# Fitting a minibinder to a Kurthia amidase

How can a small protein grip a site where acids, histidines and exposed backbone lie beside aromatic and aliphatic side chains? Polar groups that lose their water need new partners, while nonpolar surfaces need a close fit. This is the problem posed by our target, an N-acetylmuramoyl-L-alanine amidase family protein from Kurthia.

Target sequence: MKILFDYGHGGSDPGANYRGRKEADDVLRLGQAVAKRLRGAGVVVHETRTKNETLGLGARVKRDKADKYDYFVSFHRNAHSPEKARGAEVFTYPTASAKAKDLAVQLQNALIRVGFKDRGVKVANYYVLRNTRSPAVLIEAGFIDNSDDNRLFDEKFEVMVEGLAGCFVDLKVACGKS

The starting binder, 77 residues long: RKERRKKILKEIYEARKQLLKIAKKEDKEFFEKFKGVKSIEQMRAFVKEYKKIVYYKKMYYLLDELDELLSELEELE

The predicted pose of the binder on its target:
């Protein structure tokens, strides 16, 4: 199993920013922790970025197309208006494969088990979902502009890492037996 | 090349359409400013400015996509 992790924003683009908290930093930290757990389980994980650096949407897609991946996984945190919305959601492209849809459901369930409000698995016409060739999902790991979601993200961070990593380990066992 | 340029233009105008739809509901001040931005040149300037300002993720994603698509179009020219 070989996976490409994509950490939203970075460098000159902090992503959503709430009271000094930057989305680009949160998703880098979360994604690298999940990647570390997956590598320890024998999963090959490549990353579109490994530090706080500027990376455009086209470059993220080019990295997906440069190799053959079982999944492309983009990590984000949501924002709308301060303290108004909360919860986790996972997006696929409208014509996503069963492989991408199955992963999205498992990732969403793992986030709900952490304590995030269930906003569901949804479809979206996002650039990285439309233009990548690998089975693709985009995670919104709670709202960075919601204090309760930030508390969950911080206090349940290791539970979240274990839950998200477990989704891929379970899928690896199912694929490896065929 | 000509087919690729046509596809990028279609995606640019679809993203513009969706951004107007969301902004009409969520940010009327943005909507009033953006509805008059129609040409590629106008969109390049507007997107560079407003990507730094827009907070709502659904609108930001469309601005970020427009920025990428406009860059791709420029590379073909």
């Amino acid at each position: 199993m070989k996976i490409l992790f994509d950490y939203g924003h970075g460098g000159s683009d902090p992503g959503a920013n709430y009271r000094g908290r930057k989305e680009a930093d949160d998703v880098l930290r979360l994604g690298q922790a999940v990647a570390k757990r997956l590598r320890g389980a024998g999963v090959v994980v490549h990353e579109t970025r490994t530090k706080n650096e500027t990376l455009g949407l086209g470059a993220r897609v080019k990295r997906d197309k440069a190799d053959k991946y079982d999944y492309f996984v983009s990590f984000h945190r949501n924002a709308h208006s301060p303290e108004k919305a909360r919860g986790a959601e996972v997006f696929t492209y409208p014509t996503a494969s069963a492989k991408a849809k199955d992963l999205a459901v498992q990732l969403q369930n793992a986030l709900i088990r952490v304590g995030f409000k269930d906003r569901g698995v949804k479809v979206a016409n996002y650039y990285v979902l439309r233009n990548t060739r690998s089975p693709a999902v985009l995670i919104e790991a709670g709202f960075i502009d919601n204090s309760d979601d930030n508390r969950l993200f911080d206090e349940k961070f290791e539970v979240m890492v274990e839950g998200l990593a477990g989704c891929f380990v379970d899928l690896k066992v199912a694929c490896g037996k065929s | 090349r000509k087919e690729r340029r046509k596809k990028i233009l279609k995606e640019i105008y679809e993203a513009r359409k969706q951004l107007l739809k969301i902004a009409k509901k969520e940010d009327k001040e943005f909507f009033e400013k953006f509805k008059g931005v129609k040409s590629i040149e106008q969109m390049r300037a507007f997107v560079k400015e407003y990507k730094k300002i827009v907070y709502y993720k659904k609108m930001y994603y469309l601005l970020d996509e427009l920025d990428e698509l406009l860059s791709e179009l420029e590379e073909l020219e």

Every structure and binding outcome here is a computer prediction, not a measurement. Each variant is built on, and compared with, the running best, initially the starting binder.

## Y60F

What happens when Y60F removes a hydroxyl from the binder's helix 4?

Prediction: Binding is about the same. Tyr60 packs on target His9 and hydrogen-bonds to target Asp13. Phenylalanine keeps only the packing, suggesting that the bond contributes little. Tyr60 stays.

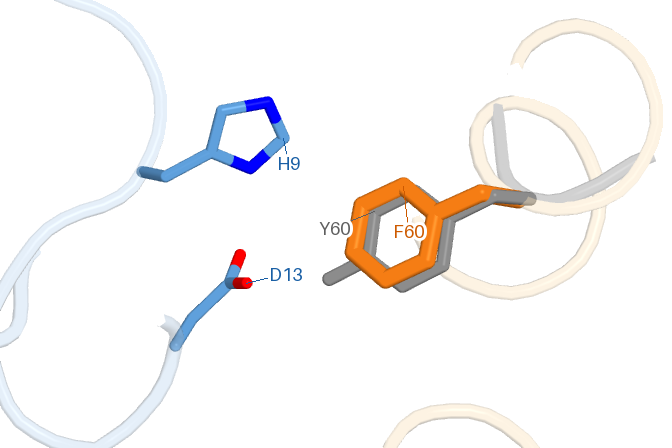
Y60F beside target His9 and Asp13, with the old side chain gray, the new one orange and target residues blue. Dashes in these pictures mark polar contacts in a single prediction; a bond that most other predictions lack is treated as absent in the text.

## Y56E

How does Y56E, an acid in the binder's loop, compare?

Prediction: The variant is expected to be a far weaker binder and is dropped. Tyr56 packs on target His80, whereas with glutamate the complex has no reliable placement. Losing the ring's flat surface may be responsible.

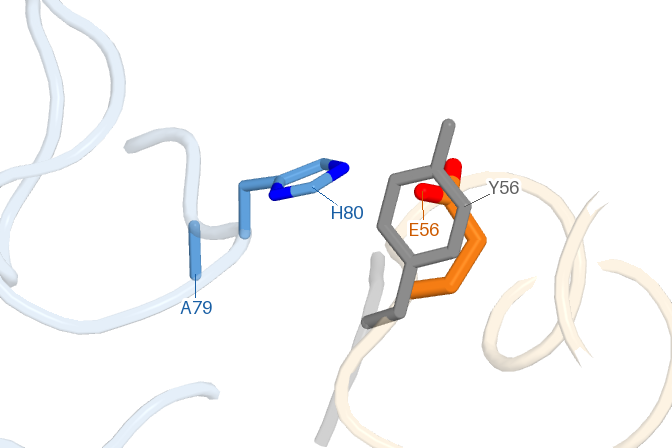
Y56E near target Ala79 and His80.

## K57W/Y61F/E72F

What do three nonpolar aromatics, K57W/Y61F/E72F, do along helix 4?

Prediction: Predicted binding is much weaker, so none is kept. Binder Lys57 forms a salt bridge with target Glu23 and hydrogen-bonds to His9 and the backbone of Arg77 and Ala79. Binder Tyr61 bonds to target His76 and Glu140, and binder Glu72 to target Tyr127. The replacements cannot reproduce those side-chain bonds, and no trustworthy arrangement emerges. We cannot apportion the blame.

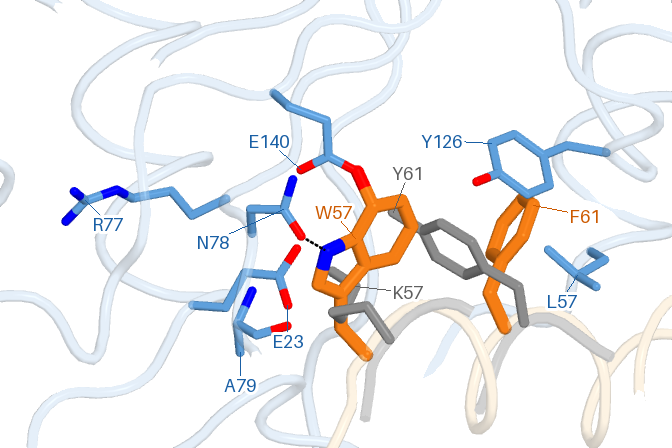
K57W and Y61F amid target Glu23, Arg77, Tyr126 and Glu140.

## Y56T

And Y56T, which puts a small, neutral residue in the loop?

Prediction: This is expected to hurt badly, and Tyr56 stays. The packing on target His80 gives way to an uncertain binding position. Since threonine is uncharged, the missing ring is a likelier explanation for both Tyr56 results than charge alone.

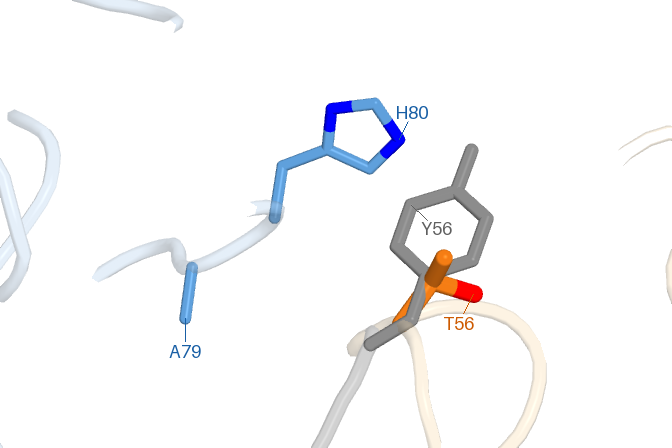
Y56T, laid onto the earlier design's pose, near target Ala79 and His80.

## K28E/Y55P/Y56F

What follows from K28E/Y55P/Y56F, one mutation in helix 2 and two in the loop?

Prediction: Binding is essentially unchanged, and the set is not adopted. Binder residue 28 makes no lasting contact either way. Pro55 only grazes target Ala79 and His80, giving up Tyr55's packing and its bond to target Asp145, and binder Lys57 loses its bond to target His9. Phe56 still packs on His80, consistent with the ring being what matters.

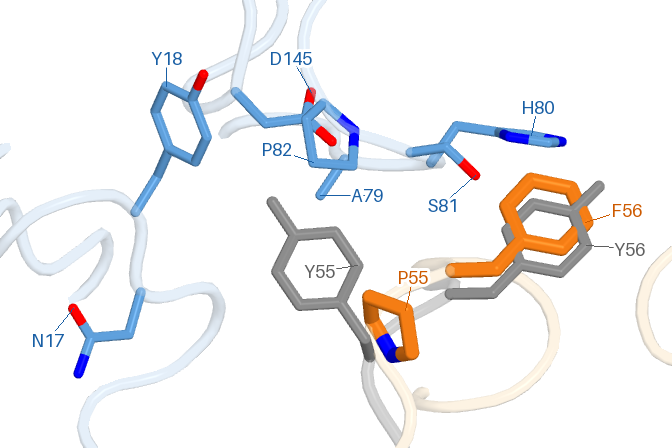
Y55P and Y56F near target Ala79, His80 and Asp145.

## E26L/Y55H/K57D

How does E26L/Y55H/K57D fare, spanning helix 1, the loop and helix 4?

Prediction: The variant is predicted to bind far worse and is discarded. Glu26 only brushes target His80, and Tyr55 has already proved replaceable. Suspicion falls on Asp57, which would put an acid where lysine pairs with target Glu23. The mutations are not separated, however, and the new contacts cannot be modelled reliably.

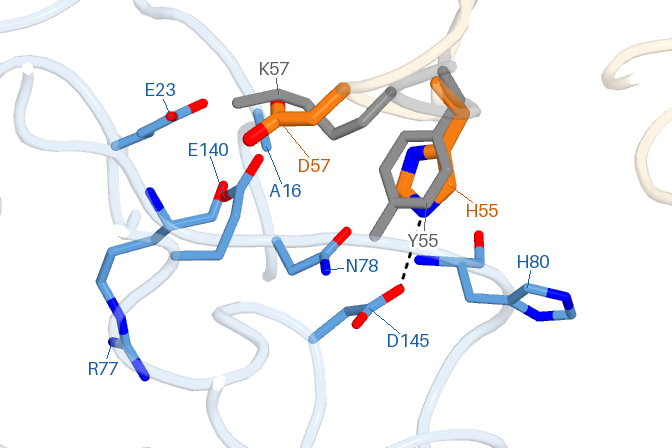
K57D and Y55H near target Glu23, His80, Glu140 and Asp145.

## E68S

What if E68S shortens a side chain farther along helix 4?

Prediction: Predicted binding is far weaker, so Glu68 remains. It packs on target Leu57, Gly58 and Tyr127 and hydrogen-bonds to the Gly58 backbone. Serine is probably too short for either job, and the variant finds no convincing fit.

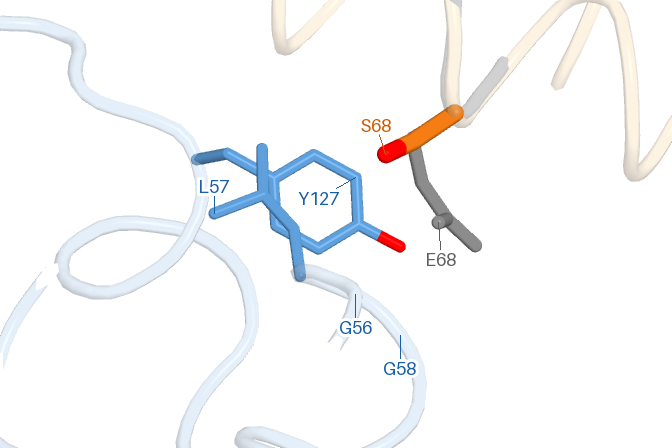
E68S beside target Leu57, Gly58 and Tyr127.

## Y60M

How does a flexible side chain, Y60M, compare with the ring?

Prediction: This is expected to be a stronger binder and becomes the running best. Met60 gives up the bond to target Asp13 but packs on Gly15 as well as His9. Binder Lys57 trades its His9 bond for a salt bridge with target Glu140, while binder Asp64 leaves target Leu57. Since phenylalanine made no difference, methionine's adaptable shape probably matters more than removing the hydroxyl.

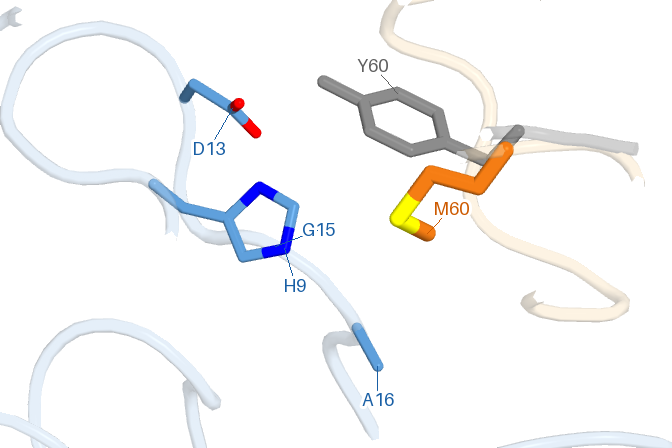
Y60M among target His9, Asp13, Gly15 and Ala16.

## Y55K

What does Y55K do by adding positive charge to the loop?

Prediction: It is expected to help, and we carry it forward. By now Tyr55 only skims target Ala79 and His80; lysine does the same and also brushes Asn17. Binder Tyr61 gains packing on target Leu138, while Met60 loses it on His9. These small shifts do not clearly explain the gain.

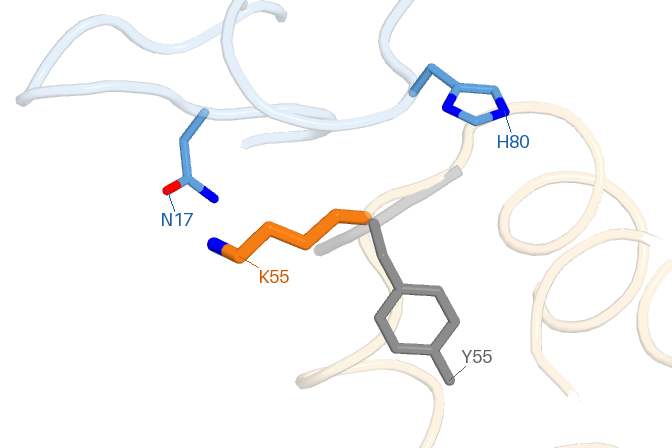
Y55K near target Asn17 and His80.

## Y61Q/E65D/E72V

Where does Y61Q/E65D/E72V, all in helix 4, take us?

Prediction: Predicted binding is weaker, and the running best stands. Gln61 keeps packing on target Tyr126 but loses tyrosine's contacts with His76, Leu138 and Glu140. Asp65 exchanges the salt bridge to target Arg130 for Tyr126 packing and a bond to the Tyr127 backbone. Val72 loses glutamate's bond to Tyr127, although binder Leu69 now packs there. The losses at 61 and 72 are plausible causes.

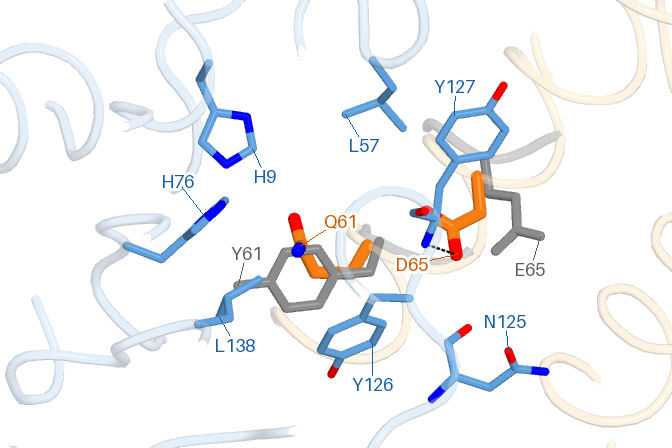
Y61Q and E65D near target His76, Tyr126, Tyr127 and Leu138.

## E65D

What does E65D do alone?

Prediction: It is expected to make little difference, so Glu65 stays. The shorter acid keeps both the packing on target Tyr127 and the salt bridge with Arg130. That points toward the other two mutations in the previous variant.

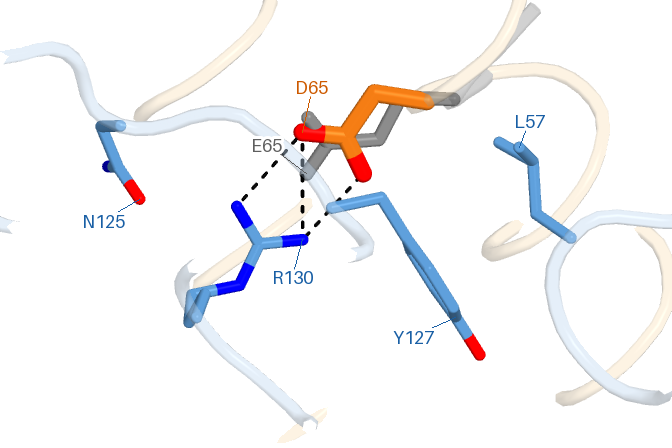
E65D beside target Tyr127 and Arg130.

## Y61H/E65D/E68Q

And the same mutation in different company, Y61H/E65D/E68Q?

Prediction: This variant is predicted to bind better and becomes the running best. His61 retains the packing on target His76, Tyr126 and Leu138 and the bond to Glu140, though not the bond to His76. Asp65 again leaves target Arg130 for Tyr126 and the Tyr127 backbone. Gln68 preserves glutamate's contacts without its charge. Binder Leu69 gains packing on Tyr127, while binder Lys58 approaches the like-charged target Lys122. The fit may be snugger overall, but no single mutation can take the credit.

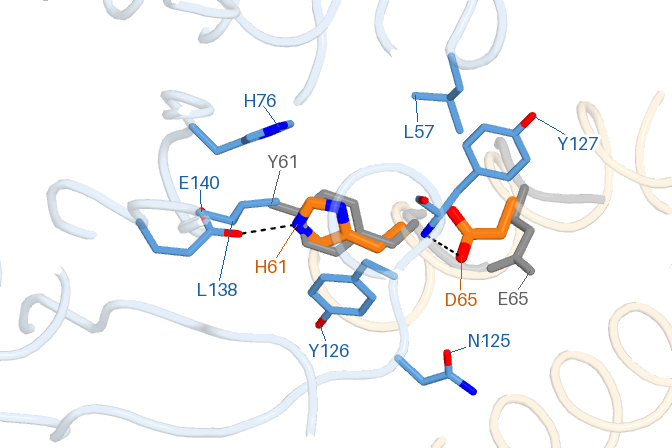
Y61H and E65D near target His76, Tyr126, Tyr127, Leu138 and Glu140.

## K2E

What about K2E, a charge reversal at the start of helix 1?

Prediction: Binding stays much as it is, and Lys2 is retained. Neither side chain makes a persistent contact with the target.

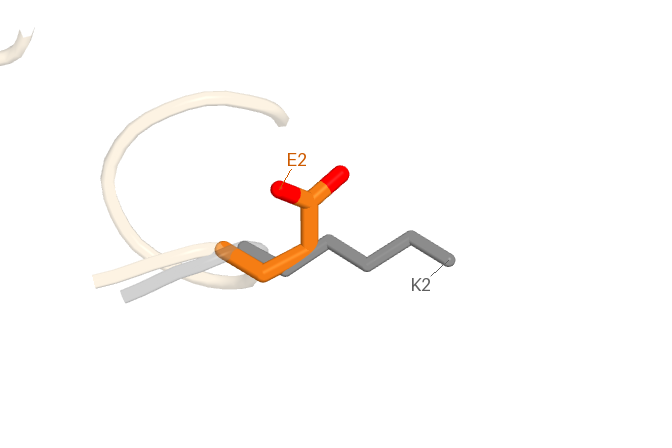
K2E, with no target residue close enough to draw.

## E11R/Y56N/D65N

How does E11R/Y56N/D65N play out across helix 1, the loop and helix 4?

Prediction: We expect a much weaker binder, and the set is dropped. Arg11 bonds to target Asn131 but replaces the Arg130 salt bridge with like charges side by side. Asn56 hydrogen-bonds to target His80 in place of ring packing. Asn65 loses target Tyr126 and the Tyr127 backbone bond. Binder Leu62 gains Tyr126 as Leu69 loses Tyr127. Any of the three mutations could contribute.

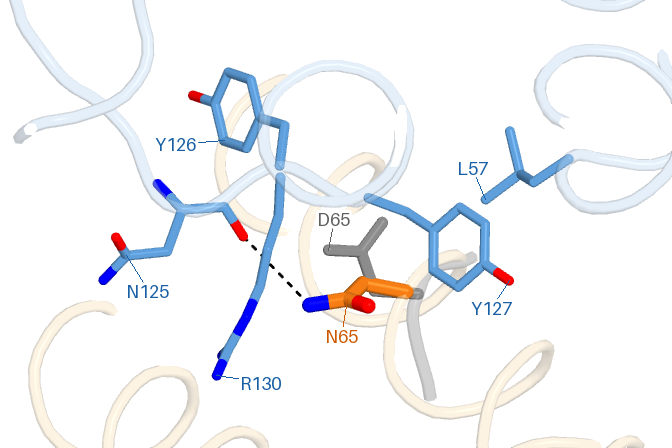
D65N near target Tyr126, Tyr127 and Arg130.

## E26D

What comes of shortening a helix 1 acid with E26D?

Prediction: Predicted binding hardly moves, so Glu26 stays. In the running best it hydrogen-bonds to target His80, which aspartate only grazes. That bond appears dispensable.

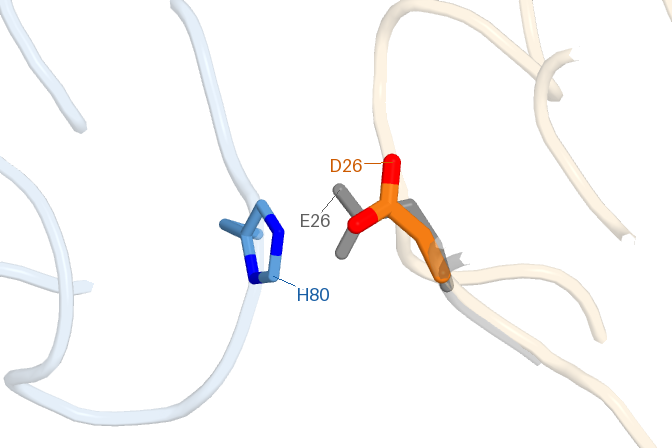
E26D beside target His80.

## D65L

What if D65L offers the target's tyrosines a nonpolar neighbor?

Prediction: It is expected to hurt, and Asp65 remains. Leucine packs on target Asn125 and Tyr127 but loses Tyr126 and cannot make aspartate's bond to the Tyr127 backbone. Binder Leu69 also loses Tyr127, though binder Gln18 gains a bond to Asn125. The position seems to prefer a polar partner.

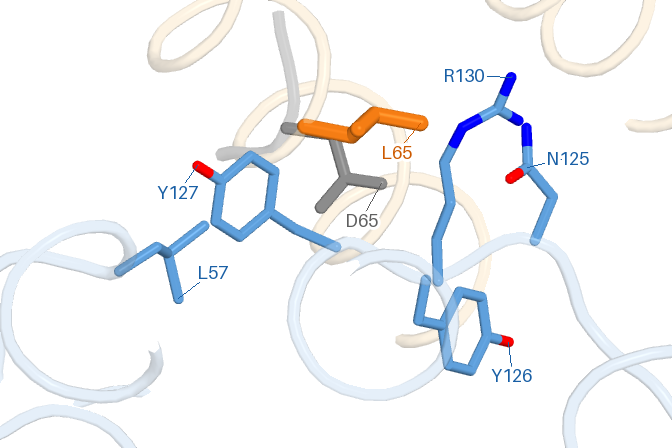
D65L near target Asn125, Tyr126 and Tyr127.

## E11D

How does E11D, a shorter acid in helix 1, compare?

Prediction: The expected binding is about equal, and Glu11 is kept. Both acids pack on target Arg130 and form a salt bridge with it, suggesting that length is flexible here. Binder Lys7 also comes near that arginine's like charge.

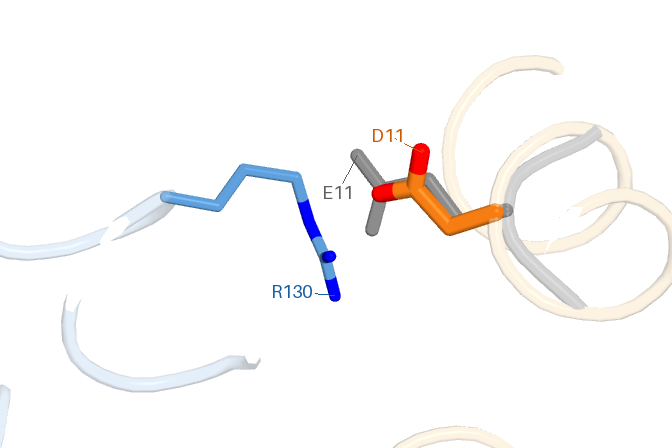
E11D beside target Arg130.

## What this target wants

The best design carries Y55K/Y60M/Y61H/E65D/E68Q and is predicted to bind far better than the start, with a confidently modelled interface.

Final sequence: RKERRKKILKEIYEARKQLLKIAKKEDKEFFEKFKGVKSIEQMRAFVKEYKKIVKYKKMMHLLDDLDQLLSELEELE

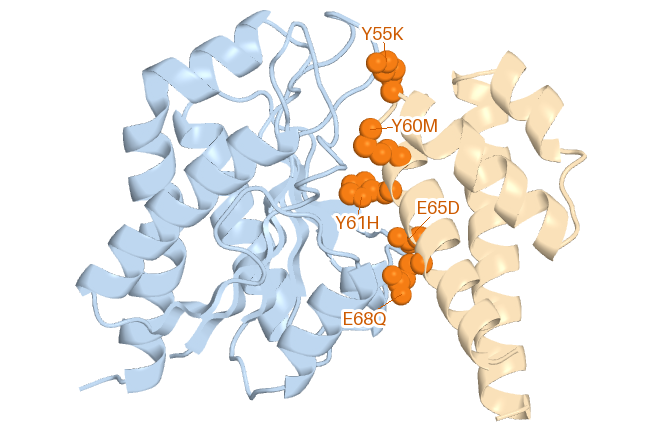
The final complex, with the target pale blue, the binder pale orange and side chains that differ from the start as orange spheres.

The predictions favor an interface carried by helix 4 and the preceding loop. In that loop they favor an aromatic ring at binder position 56, against target His80, and lysine at 55 for less clear reasons. Binder Lys57 pairs with target Glu23 and Glu140, and flexible Met60 lies against target Gly15 and Ala16.

Farther along, they favor a ring at binder position 61 that can hydrogen-bond to target Glu140, an acid at 65 beside target Tyr127, and a long polar side chain at 68 that reaches the target's Gly58 backbone. Binder Leu69 and Glu72 also rest on Tyr127, while either acid at binder position 11 complements target Arg130.

The predictions argue most directly against glutamate or threonine at 56, serine at 68 and leucine at 65. Replacing Lys57, removing the ring at 61 or making position 11 positive also looks risky, though that evidence comes only from combined mutations.